Client: The target is an archaeal ArnR1-like winged helix-turn-helix domain-containing protein: MVGRREKFQIIDDILNLLMEKGKVKITHILYGSNLSYDRLKVYIEELKENQFIEIVKEKDKTLYKITDKGLKLISETKKFKEMMDAFGI

The starting nanobody is: QVQLVESGGSLVQPGGSLRLSCAASGRTFRDYNMGWFRQAPGKEREFVAAIKRYSGSTNYADSAKGRFTLSRDNTKNTVYLQMNSLKPDDTAVYYCAASRGFILSRRASDYDYWGQGTQVTVSS

Folding the sequences together gives this model.
């Protein structure tokens, strides 16, 4: 069972991956991971619905990229982690 | 696939410091979470510390918190474990490990690639 903390780690990793790689196919996101395609799709759809990522269509290929809202989430998450570290939590 | 080589293991007195390095071969180093595990004689391999790919977030075993610092340098394909205030209980073979998982795991079974290990001995 995936907990709230585990889900957040997966979401954060997908966003950071897209920031590092730009626009990529879902198979590139999945590459070498131990997450199933069906499980990854659930996270991808949730991220898209909340406008943290967006689809880019190129011919027959569906690519994913991070949005400005997604970039802001990464930044806010980093600030929160730094604040927690500063207070020892 | 990636190959990992640890270095820096040594004999050190209690209270001393030591820096371990793990050099990775390959262009995809930045796509791996990196972890350190250790195994003392007669004991199971145990988690020490890990650092997340991309974000650089770290996680430490209770035994390492406040004494050990894990960092990574993606330009040199290397991860470092700075160990301070060493105790005899820290004596072990230290292993570097790599994973492509989305989650930073404490379980050795979640790491796909392993180094050969480097011996750390803390003794007076």
């Amino acid at each position: 069972m995936v907990g709230r903390r585990e889900k957040f780690q997966i979401i954060d990793d997908i966003l950071n991956l897209l920031m590092e790689k730009g626009k990529v196919k879902i198979t590139h996101i999945l590459y070498g991971s131990n997450l199933s395609y069906d499980r990854l799709k659930v996270y991808i759809e949730e991220l898209k619905e909340n406008q943290f990522i967006e689809i880019v269509k190129e011919k027959d290929k569906t690519l994913y990229k991070i949005t400005d809202k997604g970039l802001k989430l990464i930044s806010e998450t980093k600030k929160f982690k730094e604040m927690m570290d500063a207070f020892g939590i | 696939q990636v190959q990992l080589v640890e270095s820096g293991g040594s004999l050190v007195q209690p209270g001393g410091s030591l820096r371990l390095s793990c050099a990775a071969s390959g262009r995809t180093f930045r796509d791996y979470n990196m972890g350190w595990f250790r195994q003392a004689p007669g004991k199971e391999r145990e988690f020490v510390a890990a650092i997340k790919r991309y974000s650089g977030s770290t996680n430490y075993a209770d035994s390492a918190k406040g004494r050990f610092t894990l960092s990574r340098d993606n330009t040199k394909n290397t991860v470092y474990l700075q160990m301070n205030s060493l105790k005899p209980d820290d004596t072990a073979v230290y292993y570097c490990a790599a994973s492509r998982g989305f989650i930073l795991s404490r379980r050795a079974s979640d790491y796909d690639y392993w180094g050969q290990g480097t011996q750390v001995t803390v003794s007076s």

Consultant: All structures and binding changes discussed here are computed predictions, not observations.

Client: Do G101N and A108G together hurt the nanobody's binding?

Consultant: No, they are predicted to help, so this variant becomes the template for further swaps. In CDR3, G101 has no lasting target contact, whereas N101 rests against the target's loop residue N34 and hydrogen-bonds to its backbone. Position 108 makes no steady contact either way, and the binder's L104 loses a backbone hydrogen bond to target Q9. N101 may explain the gain, but the swaps come as a pair.

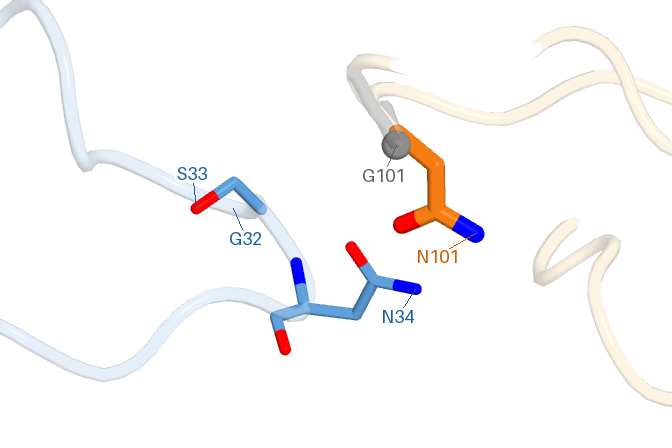
G101N is shown with the old side chain in gray, the new one in orange, and target G32, S33 and N34 in blue. Only one of the repeated predictions is pictured each time, with dashes for its possible hydrogen bonds; the text follows the consensus of the predictions, so the two can differ.

Client: Is the R30K, D31E and L104A variant predicted to strengthen or weaken binding?

Consultant: It is predicted to weaken it greatly. In the template, CDR1's R30 and D31 form salt bridges with target E20 and K21, while CDR3's L104 grazes target Q9. Although the charges are conserved, the variant cannot be placed reliably on the target, and no single swap can be blamed.

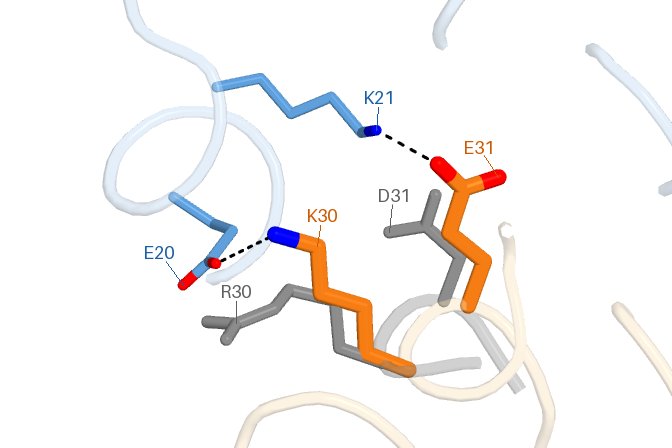
R30K and D31E are shown with target E20 and K21.

Client: Suppose R30K, Y54W and S55A were present. Would this be a poorer binder?

Consultant: Yes, a far poorer one in the prediction, with no trustworthy binding position. R30K alters the partner of target E20. In CDR2, Y54 lies against the target's helical N16, L17 and E20, and S55 brushes target D12, N16 and K81. Tryptophan may be too bulky there, though its effect is not isolated.

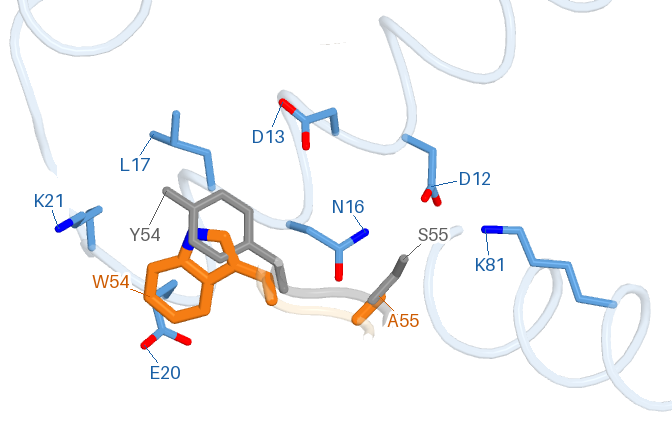
Y54W and S55A are laid onto the template's pose near target D12, N16, L17 and E20.

Client: Does L104N hurt binding?

Consultant: Yes, predicted binding suffers badly, and no dependable complex emerges. The binder's L104 only skims target Q9, so its contacts don't explain the loss. Perhaps the hydrophobic leucine supports the shape of CDR3 in a way that polar asparagine cannot.

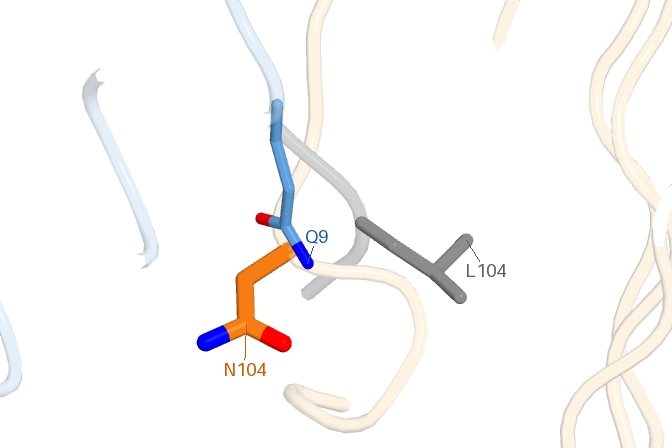
L104N is shown with target Q9.

Client: Is N101T expected to strengthen or weaken binding?

Consultant: It is expected to weaken it. Threonine still sits against target N34 but loses the hydrogen bond to its backbone. Its hydroxyl probably cannot reach as far as asparagine's amide.

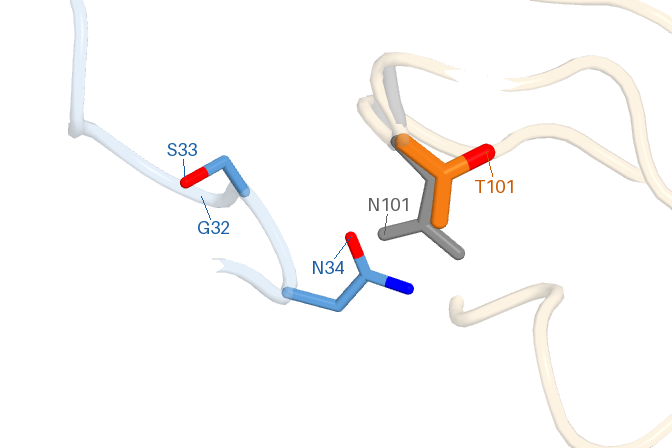
N101T is shown beside target G32, S33 and N34.

Client: With L104H, would the nanobody become a poorer binder?

Consultant: Yes, a much poorer one, as modelled. Histidine grazes target E6 instead of Q9, and the nanobody shifts. Its K52 no longer nestles against target D13, its R53 loses the salt bridge to D13, and its R100 leaves target G32. This suggests that leucine helps hold the wider interface in register.

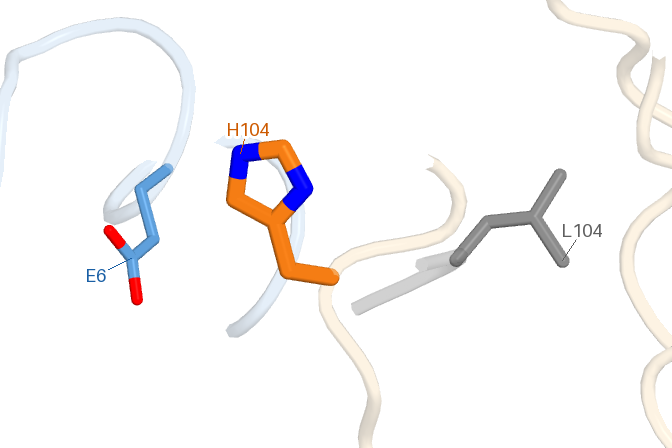
L104H is shown with target E6.

Client: Does N101S hurt binding?

Consultant: Yes, it is predicted to. The short serine hardly reaches target N34 and lacks the hydrogen bond to its backbone. The binder's L104 regains its backbone bond to target Q9, which apparently does not compensate.

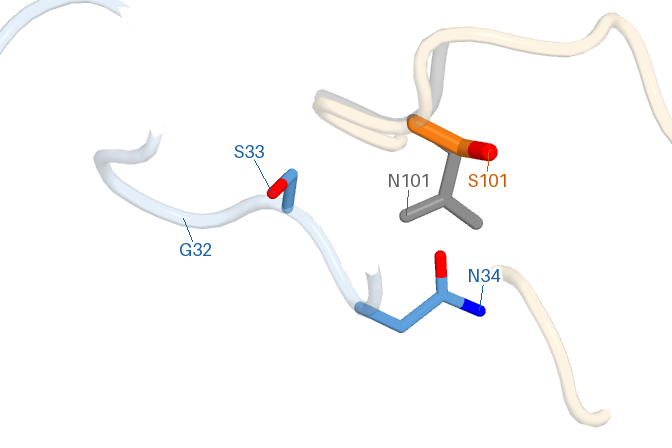
N101S is shown beside target G32, S33 and N34.

Client: Is R100I predicted to strengthen or weaken binding?

Consultant: Predicted binding is far weaker. CDR3's R100 lies along the target loop at Y31 and G32, whereas isoleucine makes only glancing contact with G32 and S33. The binder's N101 also loses its hydrogen bond to target N34. Arginine's long, flexible side chain may seat this stretch better than a short, branched one.

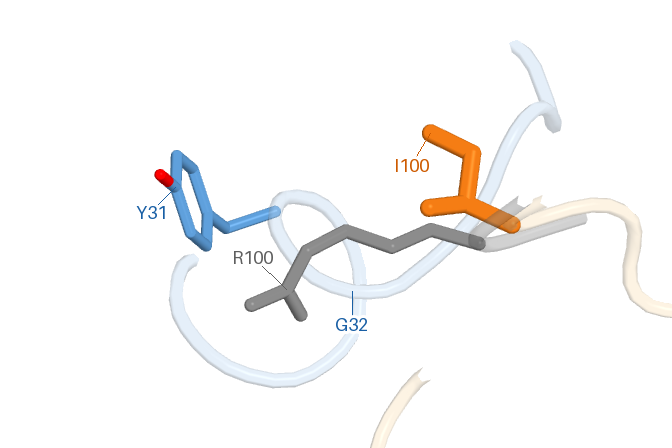
R100I is shown with target Y31 and G32.

Client: Suppose K52Y and I103M were present. Would binding be poorer?

Consultant: Yes, it is computed to be far poorer, without a credible bound arrangement. In the template, CDR2's K52 presses against target D13 and forms a salt bridge with it, while CDR3's I103 fits against the target's helical E6, Q9 and I10. Tyrosine removes the charge and methionine removes the branching, and either could matter.

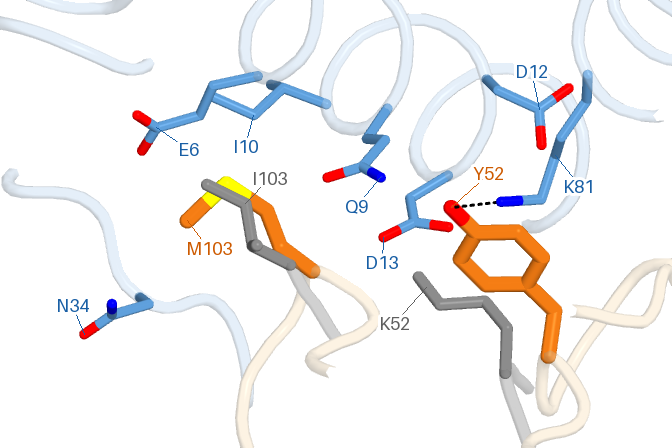
K52Y and I103M are shown with target E6, Q9, I10 and D13.

Client: Do S55D and F102Y hurt binding?

Consultant: Yes, severely in the prediction, which finds no reliable placement. CDR3's F102 nestles among target I10, D13, I14, I29, S33 and L35, a largely hydrophobic pocket where a hydroxyl may be costly to bury. Aspartate at binder position 55 could also repel target D12. The two possibilities cannot be separated here.

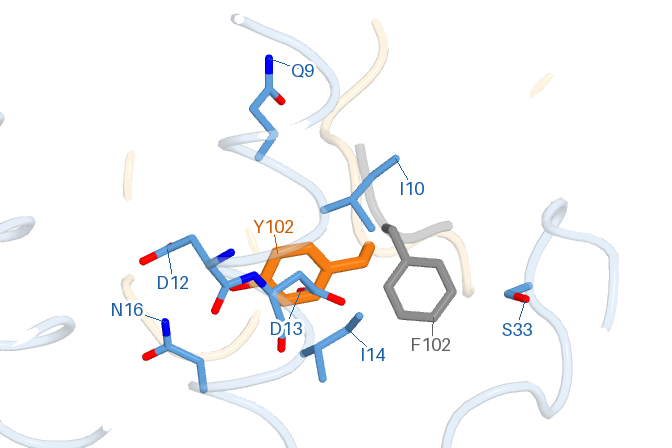
F102Y is laid onto the template's pose among target I10, D13, I14 and S33.

Client: Would R53K, Y54F and I103V strengthen or weaken binding?

Consultant: They are predicted to weaken it sharply, leaving the binding position uncertain. CDR2's R53 forms a salt bridge with target D13, which lysine might not reproduce. Y54F removes a hydroxyl from the ring beside target N16, L17 and E20, and I103V trims the side chain facing target E6, Q9 and I10. Swaps that each look conservative can be costly as a set.

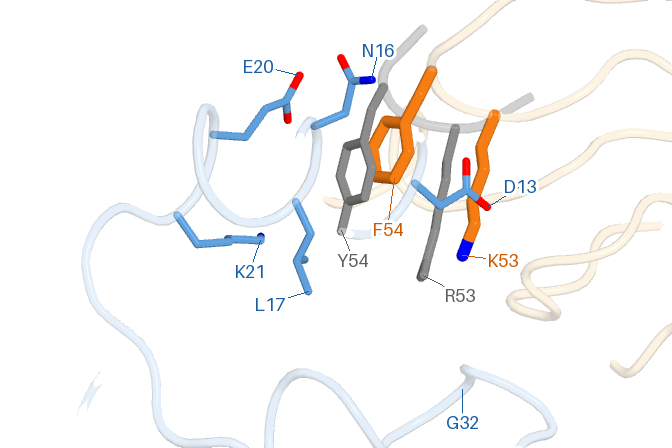
R53K and Y54F are shown with target D13, N16, L17 and E20.

Client: If it carried Y54N, R100Y and F102K, would this be a poorer binder?

Consultant: Yes, a far poorer one is predicted, with no convincing complex. The binder gives up the ring against target L17, the arginine along target Y31 and G32, and the phenylalanine in the pocket. Burying lysine's charge among hydrophobic residues is a plausible penalty, though all three swaps may contribute.

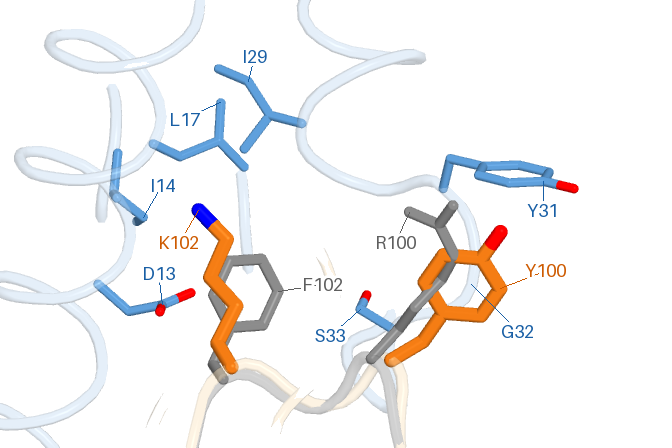
R100Y and F102K are laid onto the template's pose near target I14, I29, Y31 and G32.

Client: Do S55N, N101Q and I103V hurt binding?

Consultant: No, they improve predicted binding, and this variant becomes the template. N55 hydrogen-bonds to target D12, which serine only brushes. Q101 stays against target N34 but loses the bond to its backbone, V103 keeps isoleucine's partners, and the binder's Y54 gains contact with target D13. No one swap earns the credit, but valine at 103 is evidently tolerated in this setting.

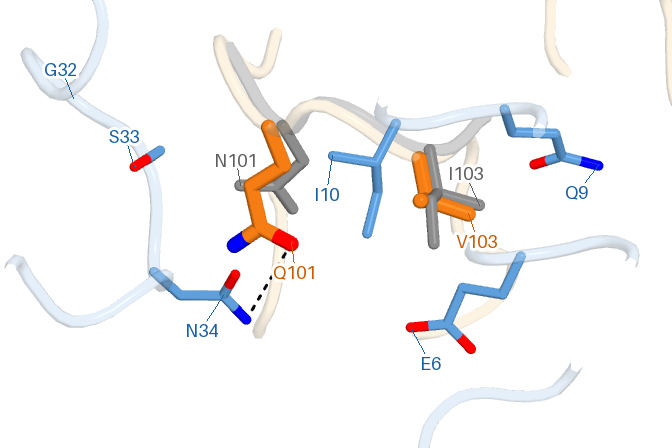
N101Q and I103V are shown with target E6, Q9, I10 and N34.

Client: Is N55T predicted to strengthen or weaken binding?

Consultant: Neither; predicted binding stays about the same, and the template keeps N55. Threonine loses the hydrogen bond to target D12 and only lightly meets D12 and N16, so that bond seems to contribute little.

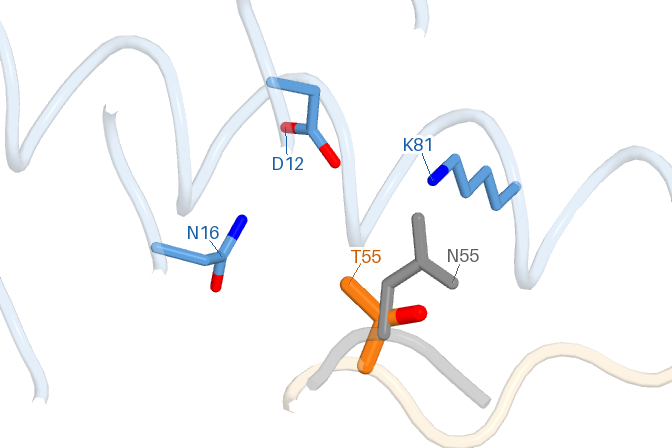
N55T is shown with target D12, N16 and K81.

Client: Suppose R30G, R53L and Y54F were present. Would binding be poorer?

Consultant: Yes, far poorer as modelled, with no settled position on the target. Glycine and leucine cannot make the arginines' salt bridges to target E20 and D13, and phenylalanine lacks Y54's hydroxyl. Losing positive charge opposite this acidic helix is a likely cause, though not an isolated one.

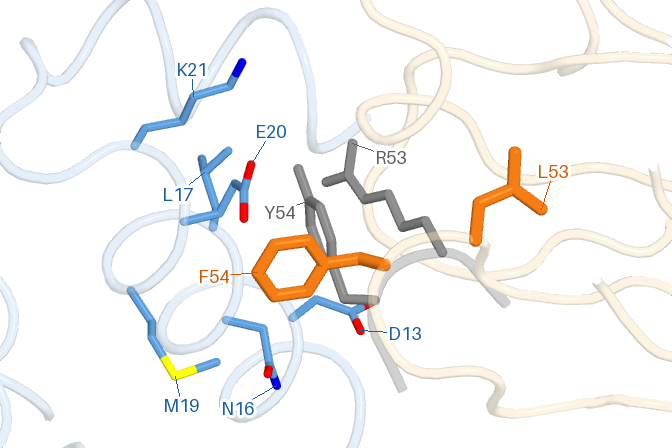
R53L and Y54F are shown with target D13, N16, L17 and E20.

Client: Does Q101N hurt binding?

Consultant: No, it is predicted to help, and it joins the template. Asparagine keeps the contact with target N34 and restores the hydrogen bond to its backbone. Glutamine offers the same amide on a longer arm, while serine and threonine offer hydroxyls on shorter ones, so the site appears to reward a particular reach.

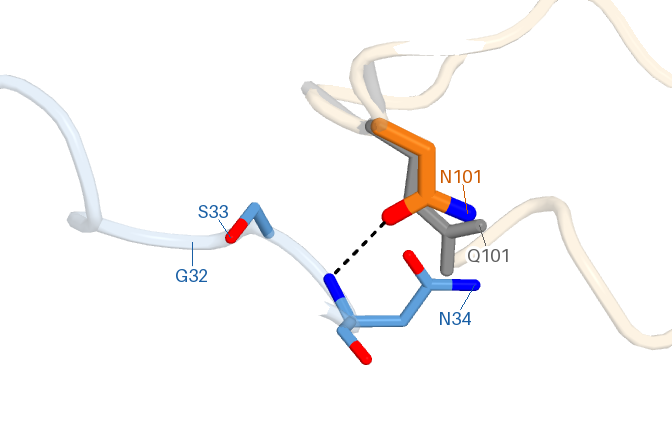
Q101N is shown beside target G32, S33 and N34.

Client: Is the N101H, F102D and D112E variant expected to strengthen or weaken binding?

Consultant: It is expected to weaken it greatly, and its placement is unreliable. Within CDR3, histidine replaces the asparagine bonded to target N34, aspartate brings charge to the position that fills the hydrophobic pocket, and D112E lengthens a residue that just grazes target G32. Burying a charge looks especially unfavorable, but the effects are entangled.

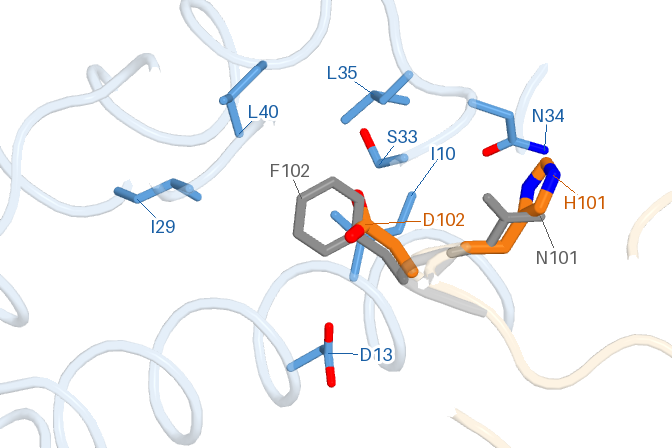
N101H and F102D are laid onto the template's pose near target I10, I29, N34 and L35.

Client: Which design is best overall?

Consultant: The one carrying S55N, G101N, I103V and A108G. It is predicted to bind far better than the starting nanobody, with moderate confidence in the interface. Its sequence is: QVQLVESGGSLVQPGGSLRLSCAASGRTFRDYNMGWFRQAPGKEREFVAAIKRYNGSTNYADSAKGRFTLSRDNTKNTVYLQMNSLKPDDTAVYYCAASRNFVLSRRGSDYDYWGQGTQVTVSS

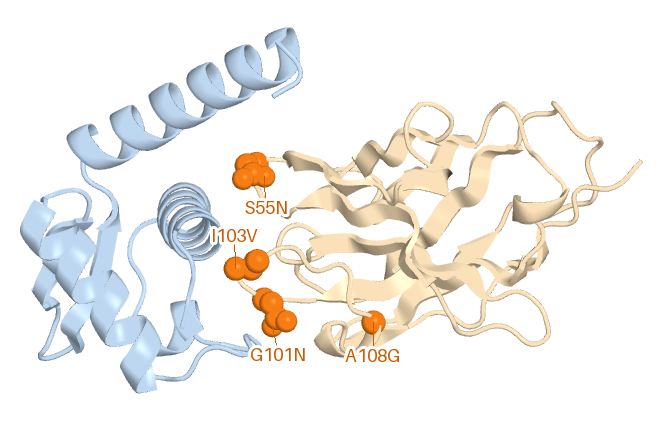
The final complex is shown with the target in pale blue, the binder in pale orange, and side chains that differ from the start as orange spheres.

Client: What does this target want from a binder?

Consultant: The predictions favor a CDR3 with phenylalanine at 102 in the hydrophobic pocket, branched valine or isoleucine at 103 against the helix, and leucine at 104, whose backbone bonds to target Q9 in the best design. Along the target loop, they favor arginine at 100 and asparagine at 101, which in that design hydrogen-bond to the backbones of target Y31 and N34. Single swaps support the choices at 100, 101 and 104.

Across the charged helical surface, the favored design pairs binder K52 and R53 with target D13, R30 with target E20, and D31 with target K21. Binder Y54 lies alongside, and position 55 accepts asparagine or threonine. The case for those charged residues, Y54 and F102 rests on contacts and combined swaps, so it is less certain. The predictions argue against polar or charged groups at 102, polar replacements at 104, a different reach at 101, and stripping away the positive charges that face the acidic helix.